Engineer: The target is fluorescence recovery protein from Pseudomonadota: MHDLKWSAAEKKLAHHVFEAALTTELAEIMADFKARAAAITQPQEIWPLQEYLARKQREIDRKYDYRYSQLLFVFGQLIREERVQEAQLAGLSEEKLGYIRRSASL

The starting antibody Fv, numbered sequentially along each chain, is: VH: EVQLVESGGGLVQPGGSLRLSCAASGFALLAYSIHWVRKAPGKGLEWVARIRTMRRIIRYADSVKGRFTISADTSKNTAYLQMNSLRAEDTAVYYCSRSIFADVRVPEYWGQGTLVTVSS VL: DIQMTQSPSSLSASVGDRVTITCRASQDINRFLAWYQEKPGKAPKLLIYSADTLQSGVPSRFSGSRSGTDFTLTISSLQPEDFATYYCQQDLDGILTFGQGTKVEIK

Co-folded model of the target and the binder:
Amino acid sequence: MHDLKWSAAEKKLAHHVFEAALTTELAEIMADFKARAAAITQPQEIWPLQEYLARKQREIDRKYDYRYSQLLFVFGQLIREERVQEAQLAGLSEEKLGYIRRSASL
Amino acid sequence: EVQLVESGGGLVQPGGSLRLSCAASGFALLAYSIHWVRKAPGKGLEWVARIRTMRRIIRYADSVKGRFTISADTSKNTAYLQMNSLRAEDTAVYYCSRSIFADVRVPEYWGQGTLVTVSS
Amino acid sequence: DIQMTQSPSSLSASVGDRVTITCRASQDINRFLAWYQEKPGKAPKLLIYSADTLQSGVPSRFSGSRSGTDFTLTISSLQPEDFATYYCQQDLDGILTFGQGTKVEIK
Repeated sequence: MHDLKWSAAEKKLAHHVFEAALTTELAEIMADFKARAAAITQPQEIWPLQEYLARKQREIDRKYDYRYSQLLFVFGQLIREERVQEAQLAGLSEEKLGYIRRSASL
Repeated sequence: EVQLVESGGGLVQPGGSLRLSCAASGFALLAYSIHWVRKAPGKGLEWVARIRTMRRIIRYADSVKGRFTISADTSKNTAYLQMNSLRAEDTAVYYCSRSIFADVRVPEYWGQGTLVTVSS
Repeated sequence: DIQMTQSPSSLSASVGDRVTITCRASQDINRFLAWYQEKPGKAPKLLIYSADTLQSGVPSRFSGSRSGTDFTLTISSLQPEDFATYYCQQDLDGILTFGQGTKVEIK
């Protein structure tokens, strides 16, 4: 929500943590899709799998918003989902970490 | 179809050990948080432990900390609960459960449970 | 530790009744509360999470609400299949705590 200033070092750290979290979540979705596909036995069951992927794509697009005005909320959600740990963001200012913690409670 | 099948329960003496298994199918275990929850005779539900494998997050209830170890083998799509130094109060039906994908702390789907009896 | 106190511990009701079960947290847990239904010999079933979000496939007669640290599960018109034990569960800090349960019995 707040327009806080981001140093070059903070931007670099934020980008790194954001991209690593995204990459790992996509790997989880890929593994989950493979397991779901392996469990179907009838041809018409492919359409629920298509819907599963479409839903995951929408969820990813909504969650991973790399605008600096949104990053504190993004990291709050990722911490709540246990996709990022606060220690990974230790290079951010304490003010930013405080906002991230409050956001993780939302 | 999401399935969780617990096994490994049985009768054991106090101080003994058991290893419970939770075989998952219809989803990838590594993508979710896995919980163990127990229900003792005449008692309510008690959370025991949880694991989020790819994030290496493990948590235990105070009542089992130091005695129980939760783990997972993603190649077998199976979670485990190693129970050591068992006590009579550990007697319960043990359930494993898969979380909601984004709400990793909310058990969503549950197995049918396996009975552990700790008695002399 | 966060303690969850459910009330009542049991109640008797007839089909068609409106049933209300309350769960109080010992401290602020925000919205991080879920409700479960348990029937004898069956695994617990998730009804509601995040205080008021209805799980997919759960009938709309079930609803949840929050007022501060007090959380309420409401069944608007009790059905025969709703006679069960109900538990609340908090998850604020990643250490999960269940209430002691509320048994809903046939009057």

Analyst: Every structure and outcome here is a model's prediction, not a laboratory measurement.

Engineer: What does heavy-chain F27Y/L30F do in CDR-H1?

Analyst: It is predicted to weaken binding greatly. F27 only grazes target D32 and A35, while L30 rests on target E28 and A31. The variant has no reliable pose, so crowding by the larger side chains is only a guess.

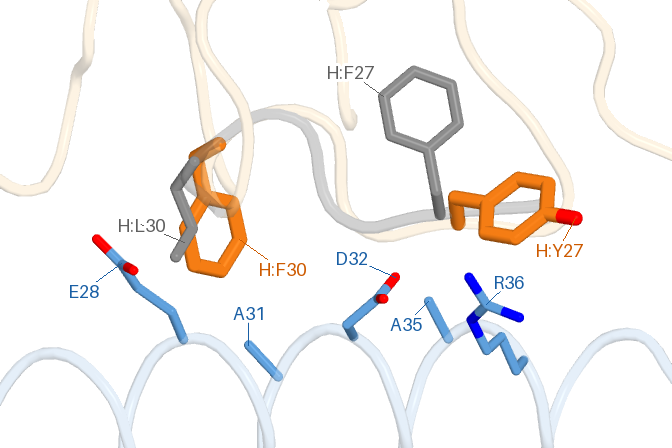
Heavy-chain F27Y/L30F near target E28, A31 and D32, with old side chains gray, new ones orange and target residues blue. Throughout, dashed lines are the polar contacts of just the one model drawn; the text follows the consensus of the predictions, so the two can differ.

Engineer: And heavy-chain R55Q with light-chain R31K?

Analyst: Predicted affinity is higher, making this the incumbent. In CDR-H2, R55 forms a salt bridge with target E28 but sits near target R83. Glutamine hydrogen-bonds to E28 and touches R83, plausibly relieving repulsion. In CDR-L1, K31 loses arginine's hydrogen bonds to the backbone of target S105 and L106. Neither substitution is tested alone.

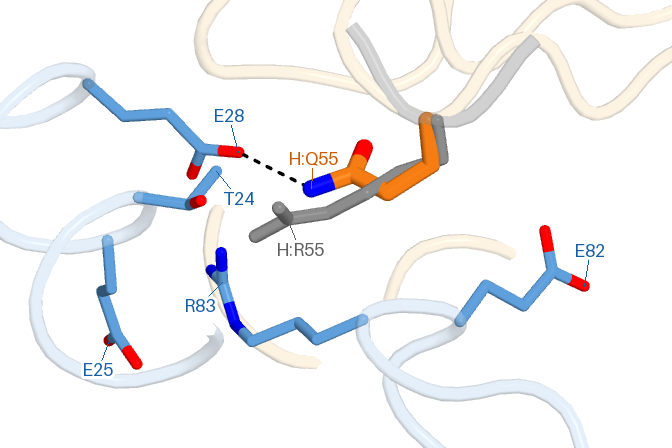
Heavy-chain R55Q with target T24, E28 and R83.

Engineer: How does heavy-chain R52Y/Q55N/F101E fare?

Analyst: It scores far below the incumbent. In CDR-H2, Y52 trades hydrogen bonds with the backbone of target E81 and E82 for bonds to target E28 and R83, and the shorter N55 loses E28. In CDR-H3, E101 pairs with target R55 and K56 but gives up phenylalanine's packing around target I29, which charge may not replace.

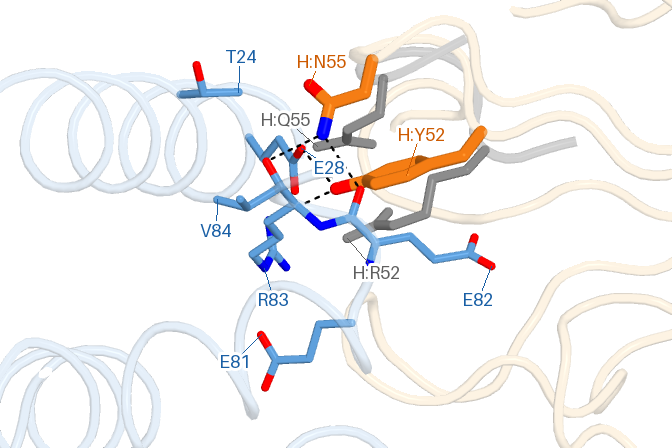
Heavy-chain R52Y/Q55N with target E28, E81, E82 and R83.

Engineer: What about heavy-chain F27N with light-chain N30Y?

Analyst: That is computed to be strongly unfavorable, with no dependable pose. N30, in CDR-L1, hydrogen-bonds to the backbone of target S105 in the incumbent. F27 hardly meets the target, so it may instead support its own loop.

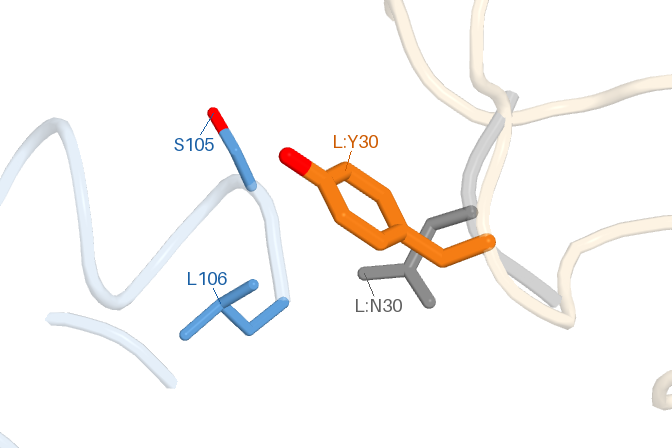
Light-chain N30Y beside target S105 and L106.

Engineer: Next is heavy-chain L30R/R52A with light-chain F32A.

Analyst: Predicted affinity is much lower, and the placement is uncertain. Alanine cannot reproduce R52's hydrogen bonds or F32's CDR-L1 packing against target R80, S105 and L106. Those losses could explain it, though L30R also puts a charge beside target A31.

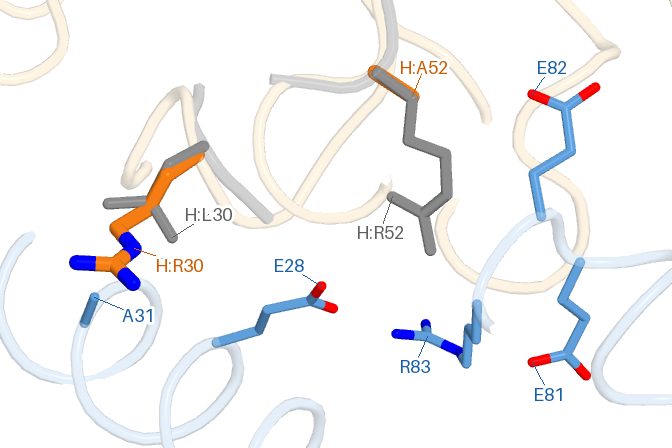
Heavy-chain L30R/R52A, overlaid on the earlier pose, with target E28, A31, E81 and E82.

Engineer: Where does heavy-chain R52G/F101D/V104P land?

Analyst: Below the incumbent. G52 makes no lasting contact, and D101 exchanges aromatic packing for salt bridges with target R55 and K56. In CDR-H3, P104 keeps valine's contacts with target E81 and E82, while heavy-chain D103 gains a salt bridge with target R80. The new charge pairs apparently don't cover the losses.

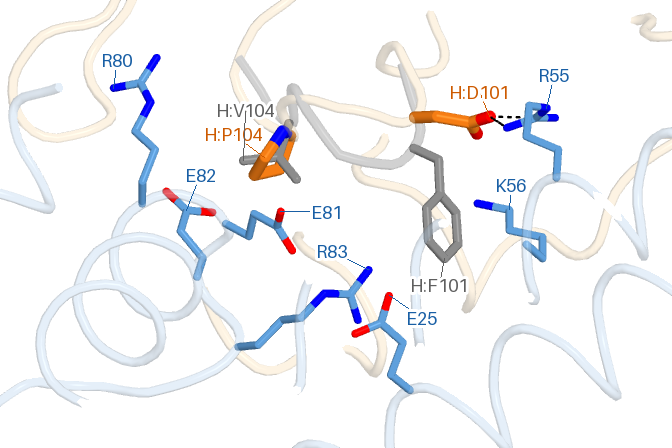
Heavy-chain F101D/V104P with target R55, K56, E81 and E82.

Engineer: Suppose the step is heavy-chain Y32Q/R50W with light-chain L92F.

Analyst: It is far inferior by the score and yields no trustworthy pose. In CDR-H1, Y32 hydrogen-bonds to target D32 and R36. In CDR-H2, R50 pairs with target E82, which tryptophan has no charge to do. L92, in CDR-L3, bonds to target R80 through its backbone. The effects can't be separated.

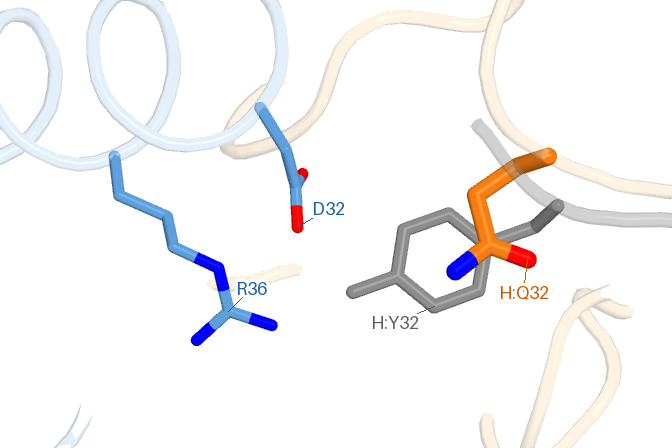
Heavy-chain Y32Q, overlaid on the earlier pose, with target D32 and R36.

Engineer: And heavy-chain I57V/V104P with light-chain F32W?

Analyst: This is predicted to strengthen binding and becomes the incumbent. V57, in CDR-H2, still touches target E82, and W32 lies against target R80 and S105. Heavy-chain F101 gains a backbone hydrogen bond to target R83. The salt bridge from heavy-chain D103 to R80 appears in both steps containing P104, suggesting that proline shapes the loop, though the gain belongs to the trio.

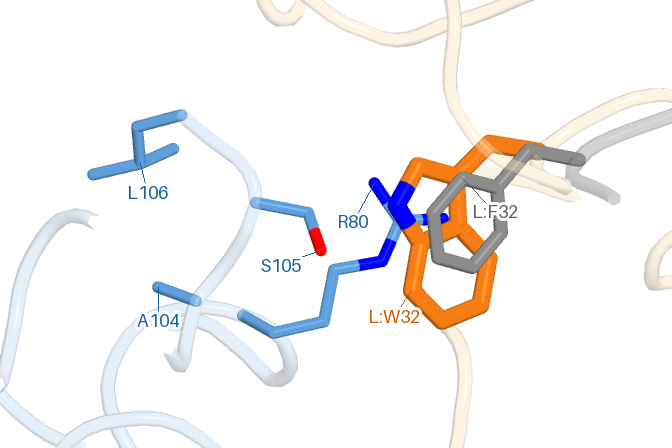
Light-chain F32W with target R80, S105 and L106.

Engineer: What follows from heavy-chain M54F with light-chain G94K?

Analyst: Predicted affinity is lower. In CDR-H2, F54 keeps methionine's contacts with target T24 and E28 and adds target A27. Position 94, in CDR-L3, stays clear of the target either way. Light-chain W32 loses target S105, but the contacts don't clearly explain the decline.

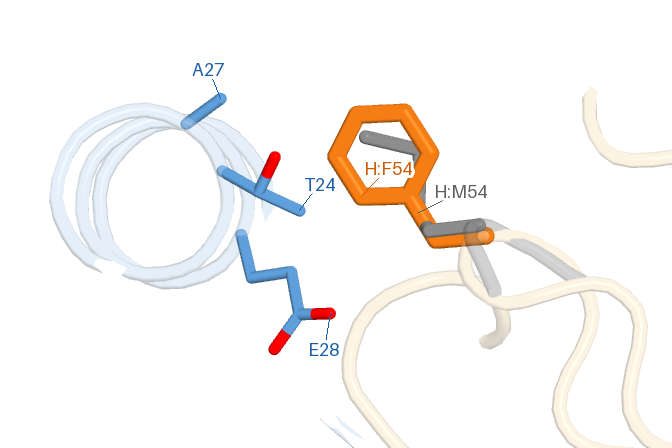
Heavy-chain M54F with target T24, A27 and E28.

Engineer: How about heavy-chain G26Q/Y32H?

Analyst: The pair is computed to be very unfavorable. In CDR-H1, Q26 settles against target A39, which glycine only brushes. H32 keeps the hydrogen bond to target D32 but loses target R36, perhaps for lack of tyrosine's reach. Heavy-chain A28 and L30 also lose packing.

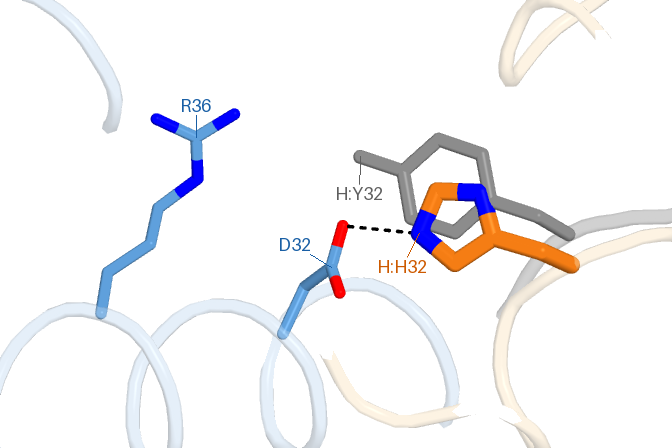
Heavy-chain Y32H with target D32 and R36.

Engineer: Take heavy-chain R50H with light-chain N30L.

Analyst: It scores well below the incumbent. H50 reduces the salt bridge with target E82 to a hydrogen bond, and heavy-chain R59 pairs with E82 instead. L30 touches target S105 as asparagine does, while heavy-chain F101 loses its backbone bond to target R83. The charge at 50 may be hard to replace.

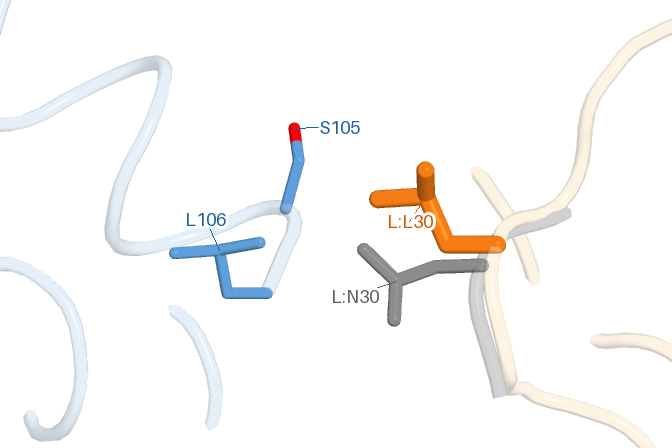
Light-chain N30L with target S105 and L106.

Engineer: What of heavy-chain L30W with light-chain W32E?

Analyst: It is predicted to weaken binding sharply, leaving the pose unresolved. Tryptophan may be too bulky beside target E28 and A31. Glutamate could in principle pair with target R80, but it removes the ring that lies against that residue.

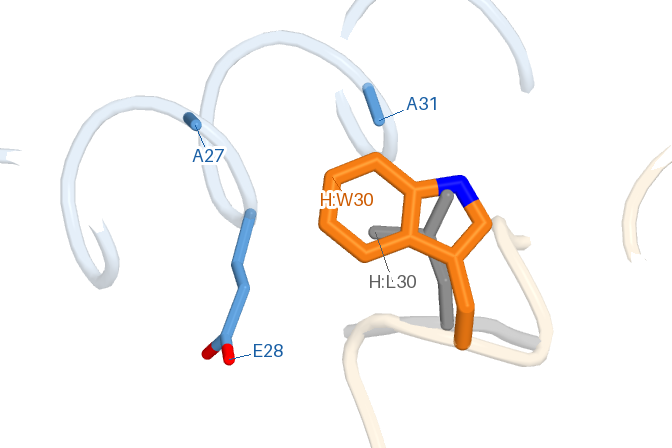
Heavy-chain L30W with target A27, E28 and A31.

Engineer: And heavy-chain L30I/Q55R with light-chain W32F?

Analyst: That is inferior by the score. I30 keeps target A31 but loses target E28. The restored R55 pairs with E28 and bonds to the backbone of target R83, yet brings back the neighboring positive charges. F32 retains only target R80. This fits a preference for Q55 and W32 without isolating either.

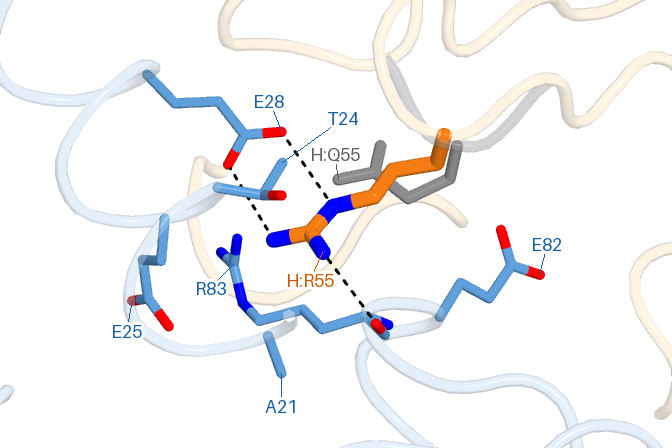
Heavy-chain Q55R with target T24, E28 and R83.

Engineer: What happens with heavy-chain A31D/V57H?

Analyst: Predicted affinity falls steeply, and no credible pose emerges. In CDR-H1, alanine fits against target E28 and D32, where aspartate would probably be repelled. Histidine could also disturb valine's fit against target E82.

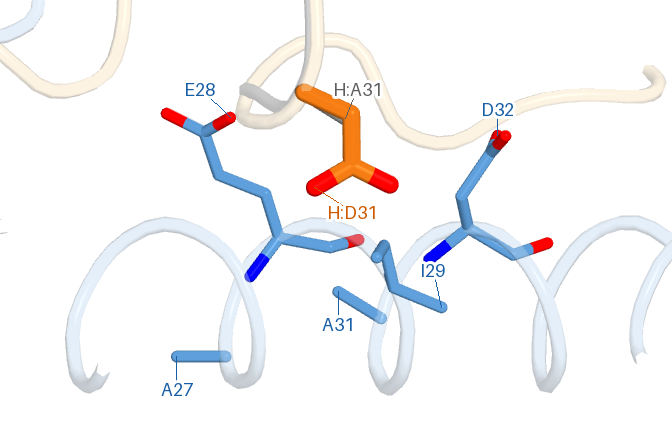
Heavy-chain A31D, overlaid on the earlier pose, with target E28 and D32.

Engineer: Consider heavy-chain F27W/A28Y/F101H.

Analyst: It scores far below the incumbent. In CDR-H1, W27 remains peripheral and Y28 preserves alanine's contacts with target A31 and D32, though heavy-chain L30 loses its packing. H101 hydrogen-bonds to target K56 but no longer rests on target E25, E28 and I29, again suggesting that this site suits a nonpolar ring.

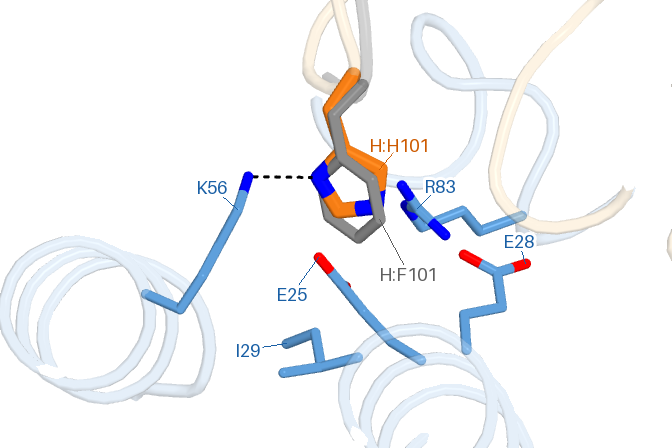
Heavy-chain F101H with target E25, E28, I29 and K56.

Engineer: And heavy-chain A28K/R105Y?

Analyst: This is computed to be highly unfavorable, with the pose in doubt. A28 nestles against target A31 and D32, its backbone bonding to D32. Tyrosine cannot keep R105's salt bridge from CDR-H3 to target E82, which may outweigh any relief of repulsion from target R80.

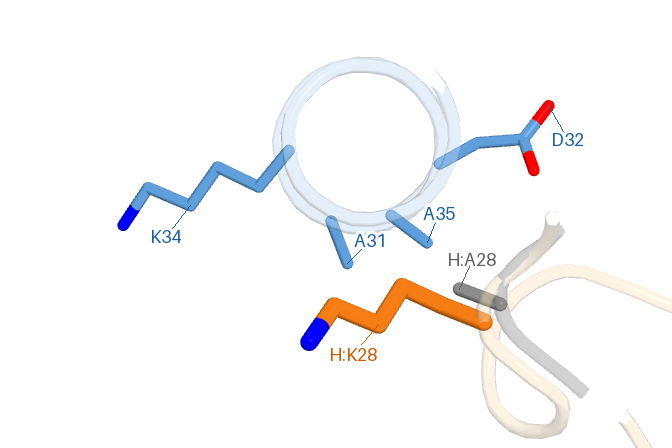
Heavy-chain A28K, overlaid on the earlier pose, with target A31 and D32.

Engineer: What does heavy-chain L30S/A102S do?

Analyst: It is superior by the score and becomes the incumbent. In CDR-H3, A102 only skims target E81, whereas serine's hydroxyl hydrogen-bonds to target R83. S30 largely withdraws from target E28 and A31, so leucine's packing there seems dispensable. The new bond may help, but the substitutions come together.

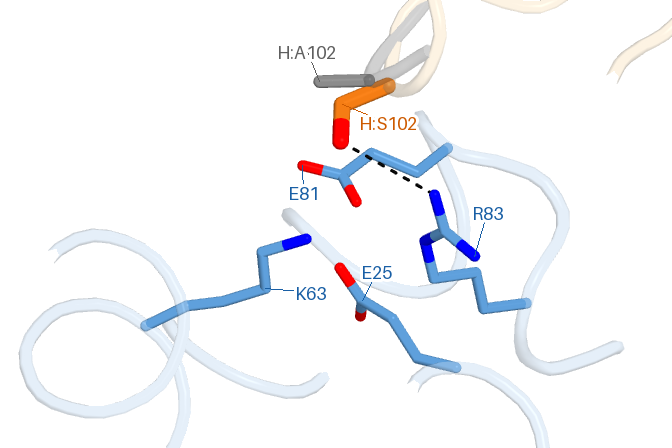
Heavy-chain A102S with target E81 and R83.

Engineer: Which design is best overall?

Analyst: This incumbent, carrying heavy-chain L30S/R55Q/I57V/A102S/V104P and light-chain R31K/F32W. Its predicted affinity is far higher than the start's, and its interface is modelled with confidence: VH: EVQLVESGGGLVQPGGSLRLSCAASGFALSAYSIHWVRKAPGKGLEWVARIRTMQRVIRYADSVKGRFTISADTSKNTAYLQMNSLRAEDTAVYYCSRSIFSDPRVPEYWGQGTLVTVSS VL: DIQMTQSPSSLSASVGDRVTITCRASQDINKWLAWYQEKPGKAPKLLIYSADTLQSGVPSRFSGSRSGTDFTLTISSLQPEDFATYYCQQDLDGILTFGQGTKVEIK

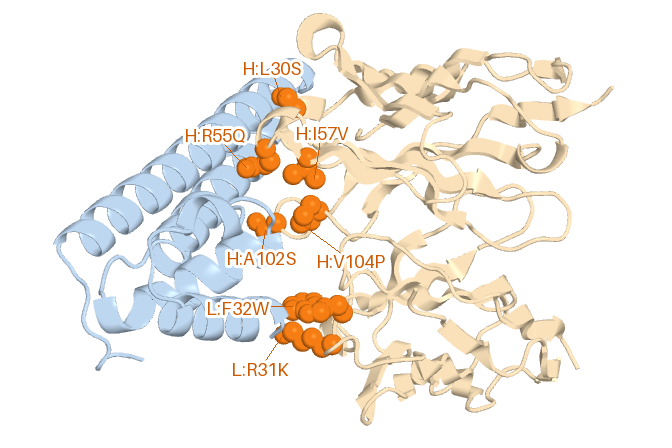
The final complex, target pale blue and binder pale orange, with side chains that differ from the start as orange spheres.

Engineer: What does this target want from a binder?

Analyst: The predictions favor a grip on two main patches, although every step combines substitutions, so individual preferences are inferred. Against the target helix around E28 and D32, they favor small heavy-chain residues at 28, 30 and 31, tyrosine at 32 to span target D32 and R36, and phenylalanine at 101 against target I29 and K56.

Along target R80 to R83, they favor matched charges and polar groups. Heavy-chain R50 and R105 pair with E82, R52 bonds to the E81 backbone, and neutral Q55 and S102 meet R83, with compact V57 and P104 resting on E82. R80 takes heavy-chain D103, light-chain D91 and the ring of light-chain W32, which joins light-chain N30 in holding target S105.

They disfavor bulk at heavy-chain 30, acid at heavy-chain 31, extra positive charge beside target R83, and trading the aromatic packing of heavy-chain F101 or light-chain W32 for charge.